# A minibinder against the DNA polymerase III chi subunit

The target is a DNA polymerase III chi subunit superfamily protein from *Methylocaldum*.

Target sequence: MTRIDFYVLPSADAHSRRLMACRLAEKAIKQDLSVFLYTSSEEEERVLDDLLWTFRQGSFVAHERFDASEAQAETPVLIGHRSAPQPAKDVLINLSAEVPPELDRFQRLIELVDQDESVKQAGRRRYRFYSDQGHTVQTHRLD

Starting binder: QNEEDREMIEDLISLMEAMGYSEIAYESLQQAAEEGDPFSLRNIMRIVRRLIKRATPDEKERLEKILEWLERKYKRKKRRERRRR

Structure prediction before any mutation:
């Protein structure tokens, strides 16, 4: 059963949450784990694509936007907003308000929530959903 | 050696631009290749392997030379990193 970790950020802005996603993706690939970043829209996909190039000077995170018509198994970080890659990556990072697709195919799901009320409300709904399905869910509050 | 590094980086940037990568992407790669730690070099090699799959025969030959250069640079940087630790 997929391990689920909620990270609760002290900020309320989308940029801070996206930046944390980039840092977590980099940390994962440094441990030889692959990442799928799940976003809410094509526009957010593009924002994350650009941010991954620039978020930390001197670091280079190999990534692509997910395209089901291409062979992307070798790319350690994929960014998508509709469907999940096949084969699945090791870690799923959820930036959307929805339960991500095919989450049980991933070893780990990282949920990023912040102090924005709509993000918190959507996060609480997802937490309840995962708990009702019997997932092990842990919560980490970041300062 | 610095001249070879410059030539290889310039050729890789030219190929990335030709293959549709943004200025943000290839500027980030340039910085990482010039000063990059082994982690960054390994990730650049992953990009180069992706480019090889999409390349014309002429582009593939150039990219394979760049990949060989990256492998040498990676091994050198890994040895220096171990000595510092």
């Amino acid at each position: 059963m997929t391990r689920i970790d909620f990270y609760v950020l002290p900020s309320a802005d989308a940029h801070s949450r996206r930046l944390m996603a980039c840092r977590l993706a980099e940390k994962a690939i440094k441990q030889d784990l692959s990442v799928f970043l799940y976003t809410s829209s094509e526009e957010e996909e593009r924002v994350l694509d650009d941010l991954l190039w620039t978020f930390r000077q001197g670091s280079f995170v190999a990534h692509e936007r997910f395209d089901a018509s291409e062979a992307q198994a070798e790319t350690p970080v994929l960014i998508g907003h509709r469907s999940a890659p096949q084969p699945a990556k090791d870690v799923l990072i959820n930036l959307s308000a929805e339960v991500p697709p095919e989450l049980d195919r991933f070893q780990r799901l990282i949920e990023l929530v912040d102090q924005d009320e709509s993000v918190k409300q959507a996060g609480r709904r997802r937490y309840r959903f995962y708990s009702d399905q019997g997932h092990t869910v842990q919560t980490h509050r970041l300062d | 050696q610095n001249e070879e590094d410059r030539e290889m980086i310039e050729d890789l940037i030219s190929l990335m631009e030709a293959m549709g990568y943004s200025e943000i992407a290839y500027e980030s790669l340039q910085q990482a290749a010039e000063e990059g730690d082994p982690f960054s070099l390994r990730n650049i090699m992953r990009i180069v392997r992706r480019l090889i799959k999409r390349a014309t025969p002429d582009e593939k030959e150039r990219l394979e030379k760049i990949l060989e250069w990256l492998e040498r640079k990676y091994k050198r940087k890994k040895r220096r990193e171990r000595r510092r630790r």

Every structure and effect on binding here is a computed estimate, presumably reasonable but never measured.

## Helices 2 and 3 facing the target

The first mutant of the starting binder, which serves as the reference, has valine in place of Ser28, glutamine in place of Arg46 and leucine in place of Ile47. It is predicted to destabilize the complex severely. In the reference, Ser28 on binder helix 2 lies against target Trp53 and hydrogen-bonds to its backbone. On helix 3, Arg46 rests on target Pro76, and Ile47 on target Phe60 and Ala62. The mutant cannot be placed reliably, so its contacts offer no explanation.

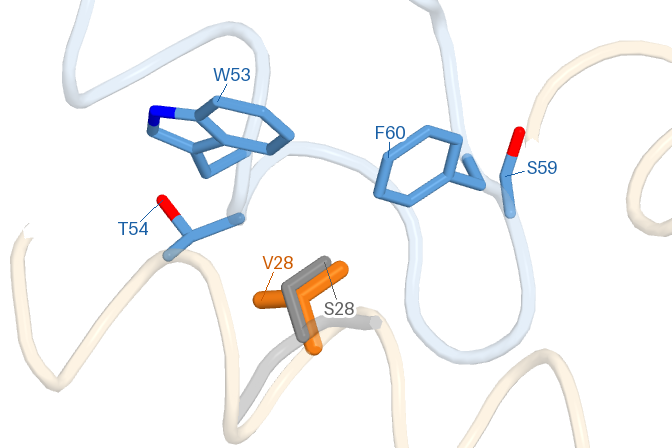
Valine in place of binder Ser28 near target Trp53 and Phe60, with the old side chain gray, the new one orange and target residues blue. Only one of the repeated predictions is pictured each time, with dashes for its possible hydrogen bonds; the text counts only contacts that most of the models share.

Tyrosines in place of Arg42 and Arg49 are also predicted to be strongly destabilizing. No dependable arrangement of the chains emerges. Arg49 only grazes target Glu74, but Arg42 forms a salt bridge with target Asp32, and a neutral ring's inability to keep that pairing may contribute.

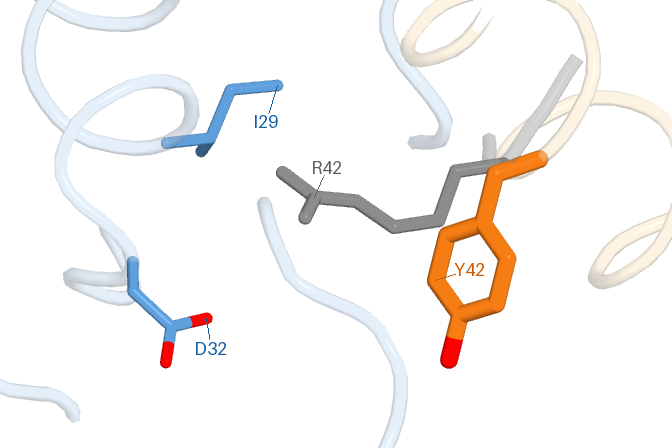
Tyrosine in place of binder Arg42, with target Ile29 and Asp32.

With tyrosines in place of Ala25 and Ser28 and tryptophan in place of Leu29, the prediction is a large loss of stability. The original residues fit against target Trp53 and Phe60. Three bulky rings plausibly overcrowd this face of helix 2, although the mutant's position is too uncertain to show it.

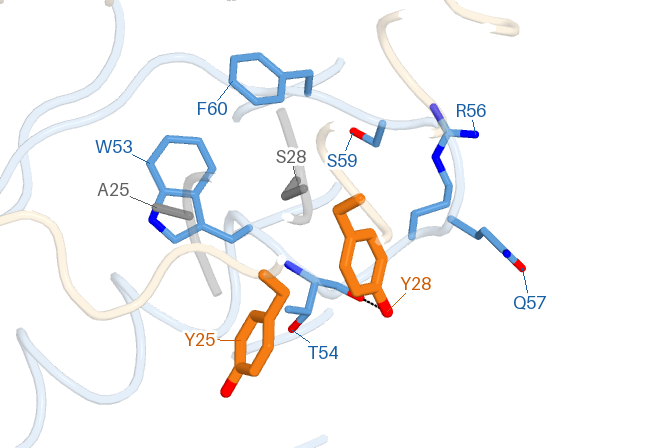
Tyrosines in place of binder Ala25 and Ser28, near target Trp53 and Phe60.

Valine in place of Ile44, together with methionine in place of Arg50, is predicted to destabilize the complex. In the reference, Ile44 touches target Phe60, while Arg50 pairs with target Glu64 and Glu70 and hydrogen-bonds to the backbone of target Ala71. The new contacts are uncertain, but valine has less reach, and methionine cannot form salt bridges.

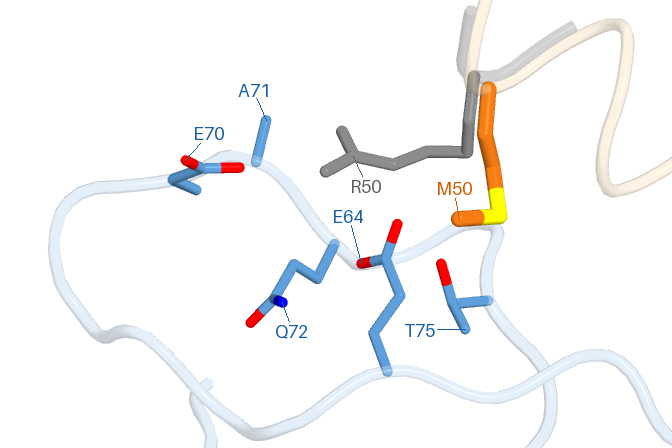
Methionine in place of binder Arg50, overlaid on the reference pose near target Glu64, Glu70 and Ala71.

## Around target Ala62 and Pro76

A mutant with glutamine in place of Asn43, asparagine in place of Lys53 and lysine in place of Arg54 is predicted to stabilize the complex greatly, and it becomes the reference. Like asparagine, Gln43 lies against target Phe60 and Ala62 and hydrogen-bonds to the latter's backbone. Binder position 53 gives up its salt bridge with target Glu74, Lys54 merely brushes target Glu70, and Gln31 loosens its contact with target Gln57. These contacts do not account for the gain.

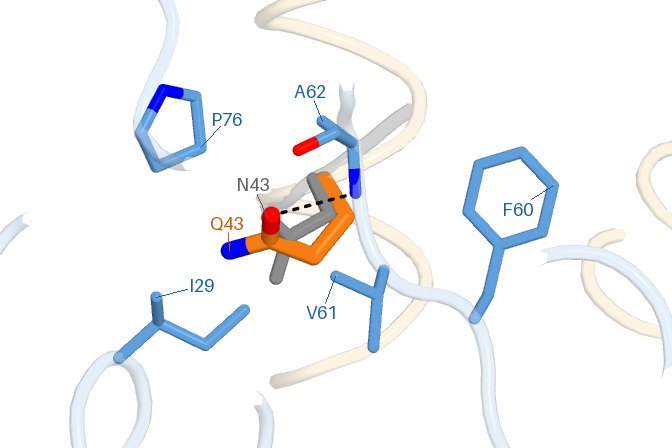
Glutamine in place of binder Asn43, with target Phe60 and Ala62.

Serine in place of Ile24 and phenylalanine in place of Arg46 bring a further predicted stabilization, and both are carried forward. Ser24 stays against target Trp53 and turns a simple contact with target Asp50 into a hydrogen bond. Where arginine rests on target Pro76, Phe46 spreads across target Ala62, Glu74, Thr75 and Pro76. A hydroxyl suits a carboxylate and a flat ring suits proline, so either substitution could be responsible. Ser28 also gains a hydrogen bond to the backbone of target Ser59.

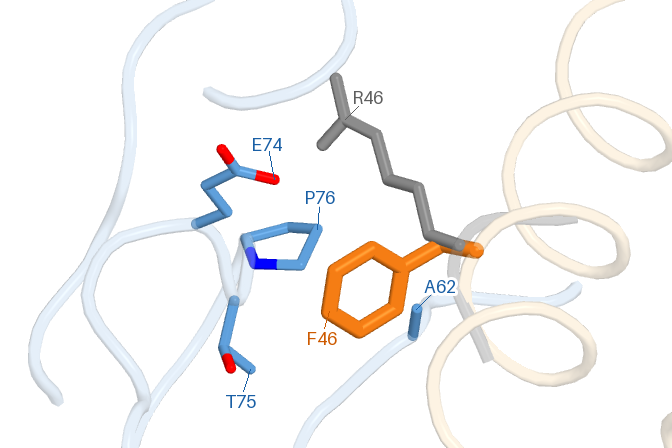
Phenylalanine in place of binder Arg46, with target Ala62, Glu74, Thr75 and Pro76.

Putting isoleucine in place of Ala25 and leucine in place of Ile47 is predicted to destabilize the complex. Ile25 reaches target Phe60 as well as Trp53, but Leu47 loses target Ala62. Ser24 also leaves target Trp53, and Ser28 loses its bond to target Ser59, suggesting that the new shapes disturb the seating of helix 2.

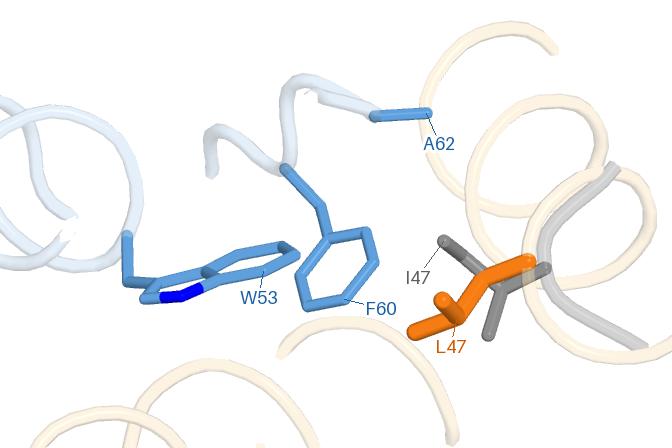
Leucine in place of binder Ile47, with target Trp53, Phe60 and Ala62.

For valine in place of Ser22, leucine in place of Phe46 and arginine in place of Ile47, the predicted destabilization is large. Position 22 remains marginal. Leu46 keeps only target Pro76 from the ring's broad footprint. Arg47 trades target Ala62 for a salt bridge with target Glu64 and a backbone hydrogen bond to target His63, while Ser24 loses target Asp50 and Trp53. The new polar bonds apparently fail to repay what is lost.

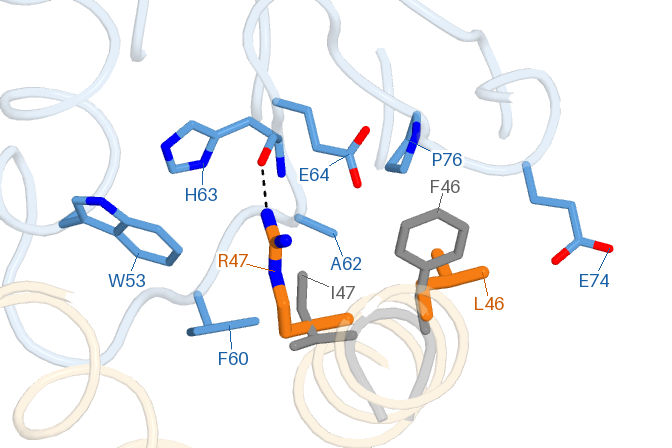
Leucine in place of binder Phe46 and arginine in place of Ile47, near target Ala62, His63, Glu64 and Pro76.

## The aromatic patch and the acidic rim

Phenylalanines in place of Tyr21 and Leu29, with alanine in place of Glu35, are predicted to make the complex less stable. Phe21 still meets target Trp53, and Phe29 now touches that ring as well as target Phe60. Ala35 drops a faint contact with target Gly58. Ser24 slips off target Trp53, so the extra bulk may rearrange the packing without improving it.

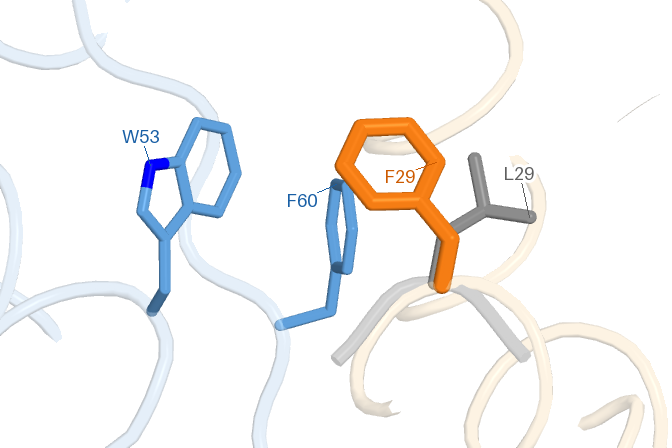
Phenylalanine in place of binder Leu29, with target Trp53 and Phe60.

Methionine in place of Leu29 and tyrosine in place of Phe46 leave predicted stability essentially unchanged, and the reference stands. Methionine takes over leucine's contact with target Phe60. Tyr46 preserves the ring's footprint and adds hydrogen bonds to target Thr75, which may only replace bonds otherwise made to water.

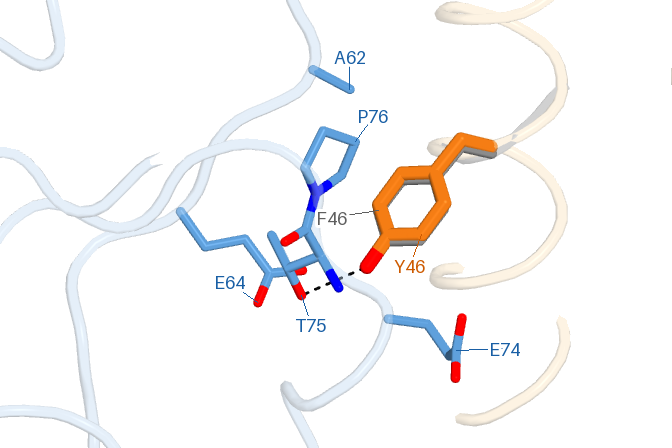
Tyrosine in place of binder Phe46, near target Thr75 and Pro76.

The mutant with tyrosine in place of Phe39 and threonine in place of Arg50 is predicted to destabilize the complex sharply. Tyr39 stays on target Ile29 and Lys30 and adds a hydrogen bond to the backbone of target Phe60. Short, neutral Thr50 forfeits the bonds to target Glu64, Glu70 and Ala71, and Ser24 loses target Asp50 and Trp53. The missing charge is a likely contributor, consistent with the earlier methionine at position 50.

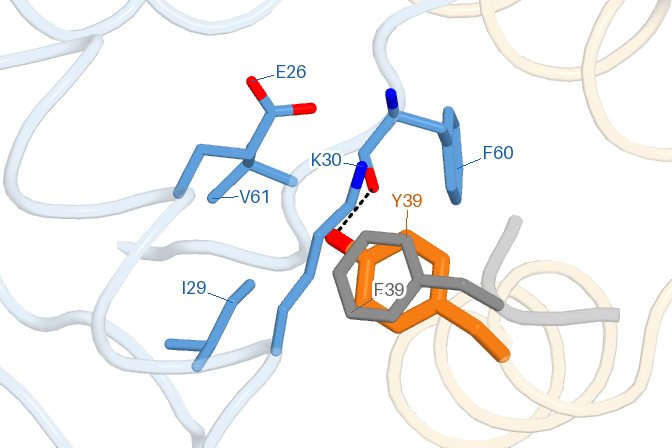
Tyrosine in place of binder Phe39, near target Ile29, Lys30 and Phe60.

With glutamate in place of Gln31 and lysine in place of Arg50, the complex is predicted to be about as stable as before, and neither is kept. Position 31 still only skims target Gln57 and Gly58. Lys50 loses target Glu70 but retains the bonds to target Glu64 and Ala71, which suggests that a long cation suffices here.

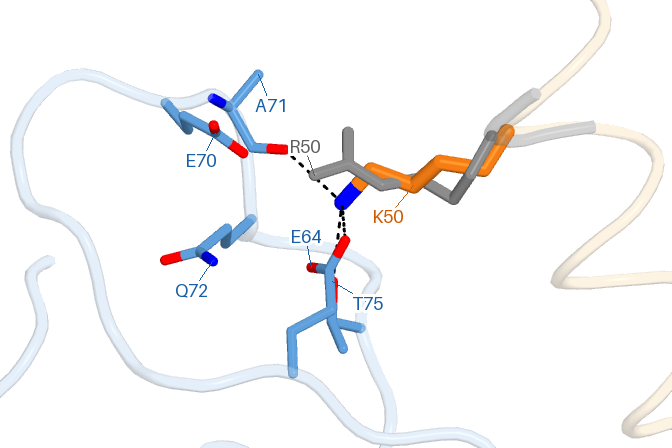
Lysine in place of binder Arg50, near target Glu64, Glu70 and Ala71.

## Target Trp53 and the loop from Gly58 to Ala62

Alanine in place of Ser28, threonine in place of Gln31 and tryptophan in place of Gln43 are together predicted to be neutral, so the reference holds. Ala28 stays on target Trp53 without serine's hydrogen bonds, and Thr31 remains peripheral. Trp43 reaches target Pro76 but loses the backbone bond to target Ala62. Tyr21 also leaves target Trp53, and Phe46 leaves target Ala62. Gains and losses may cancel.

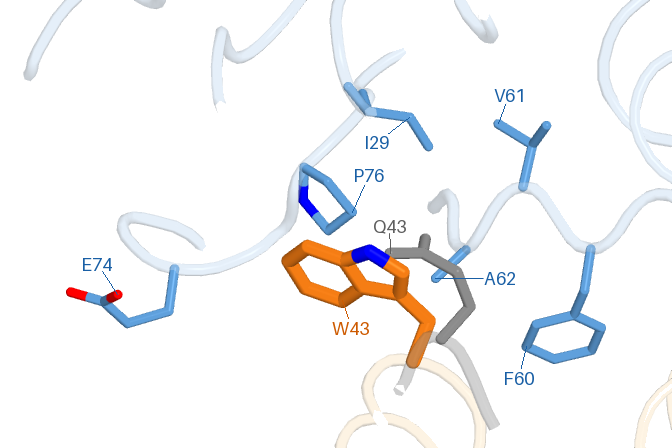
Tryptophan in place of binder Gln43, near target Phe60, Ala62 and Pro76.

Combining arginine in place of Ala25, tyrosine in place of Phe39 and glutamate in place of Gln43 is predicted to destabilize the complex greatly. Positions 39 and 43 keep their contacts, and Arg25 gains salt bridges with target Asp49 and Asp50. However, Ser24 loses target Asp50 and Trp53, and Ser28 loses target Ser59. Arginine may displace helix 2, and a charge at position 43 may be costly beside target Phe60.

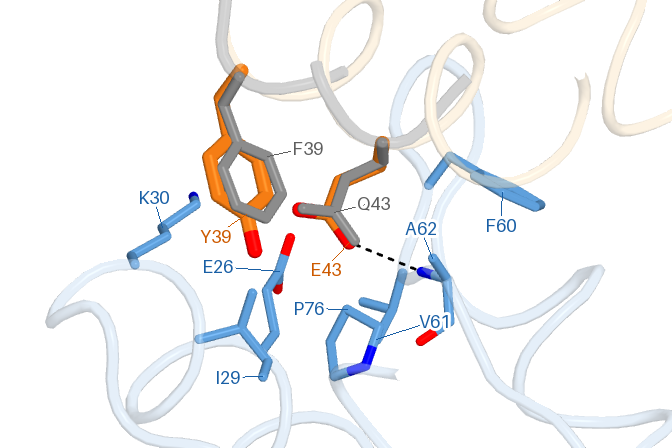
Glutamate in place of binder Gln43 and tyrosine in place of Phe39, near target Ile29, Lys30, Phe60 and Ala62.

Valine in place of Tyr21 and leucine in place of Ala25 lower the predicted stability. Leu25 still touches target Trp53, but Val21 no longer reaches it, and Ser28 loses its bond to target Ser59. Every mutant that enlarges position 25 fares worse, hinting at limited room, though each carries other substitutions.

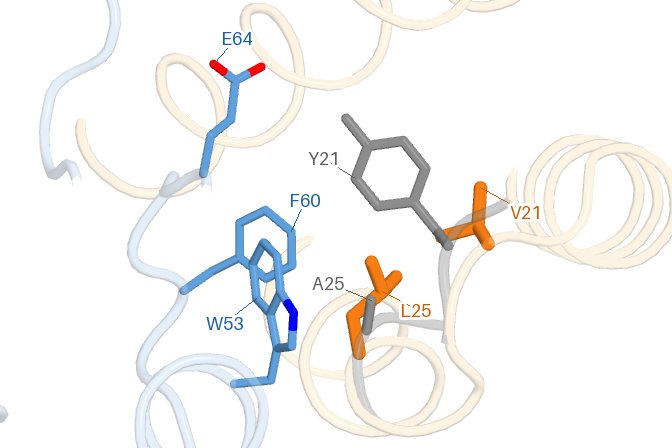
Leucine in place of binder Ala25 and valine in place of Tyr21, with target Trp53 and Phe60.

Alanine in place of Ser28, now with asparagine in place of Ser40, is predicted to stabilize the complex, and this mutant becomes the reference. Ala28 gives up the backbone bonds to target Trp53 and Ser59 but remains against target Trp53 and Phe60. Where Ser40 only grazes target Gly58 and Phe60, the longer Asn40 hydrogen-bonds to the backbone of both. Since Ala28 also appears in a neutral mutant, asparagine is a plausible source of the gain, but neither substitution is tested alone.

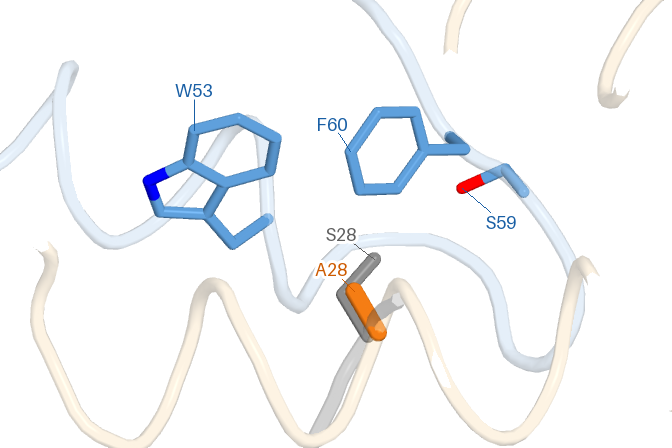
Alanine in place of binder Ser28, with target Trp53, Ser59 and Phe60.

## The whole interface

This last reference is the best design overall, with a confidently modelled interface and a complex predicted to be far more stable than at the start. It carries the new residues Ser24, Ala28, Asn40, Gln43, Phe46, Asn53 and Lys54.

Final binder: QNEEDREMIEDLISLMEAMGYSESAYEALQQAAEEGDPFNLRQIMFIVRRLINKATPDEKERLEKILEWLERKYKRKKRRERRRR

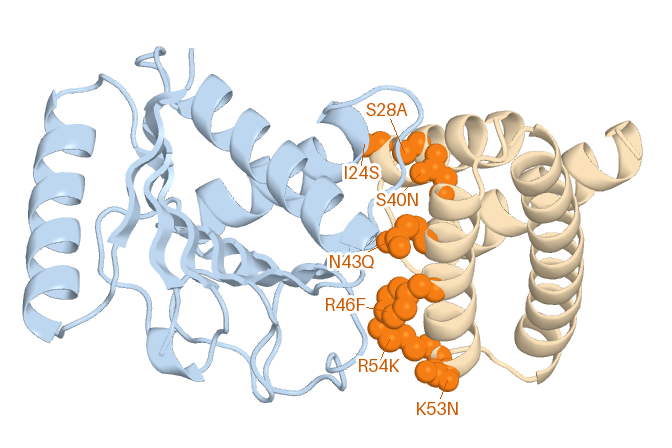
The final complex, with the target pale blue, the binder pale orange and side chains that differ from the start as orange spheres.

The predictions favor a binder that fits closely around target Trp53 and Phe60, using an aromatic residue at position 21, small residues at 25, 28 and 32, and aliphatic ones at 29, 44 and 47. Neutral amides at 40 and 43 bond to the target's loop backbone, and serine at 24 meets target Asp50. Rings suit position 39, over target Ile29 and Lys30, and position 46, over target Pro76. Long cations at 42 and 50 complement target Asp32 and Glu64.

Although the substitutions are only ever seen in combination, the predictions argue against crowding positions 25 and 28, replacing Ile47, shrinking the ring at 46 to leucine, or removing the charge at 42 or 50. They also give no advantage to mutants that add polar bonds while pulling Ser24 away from the target.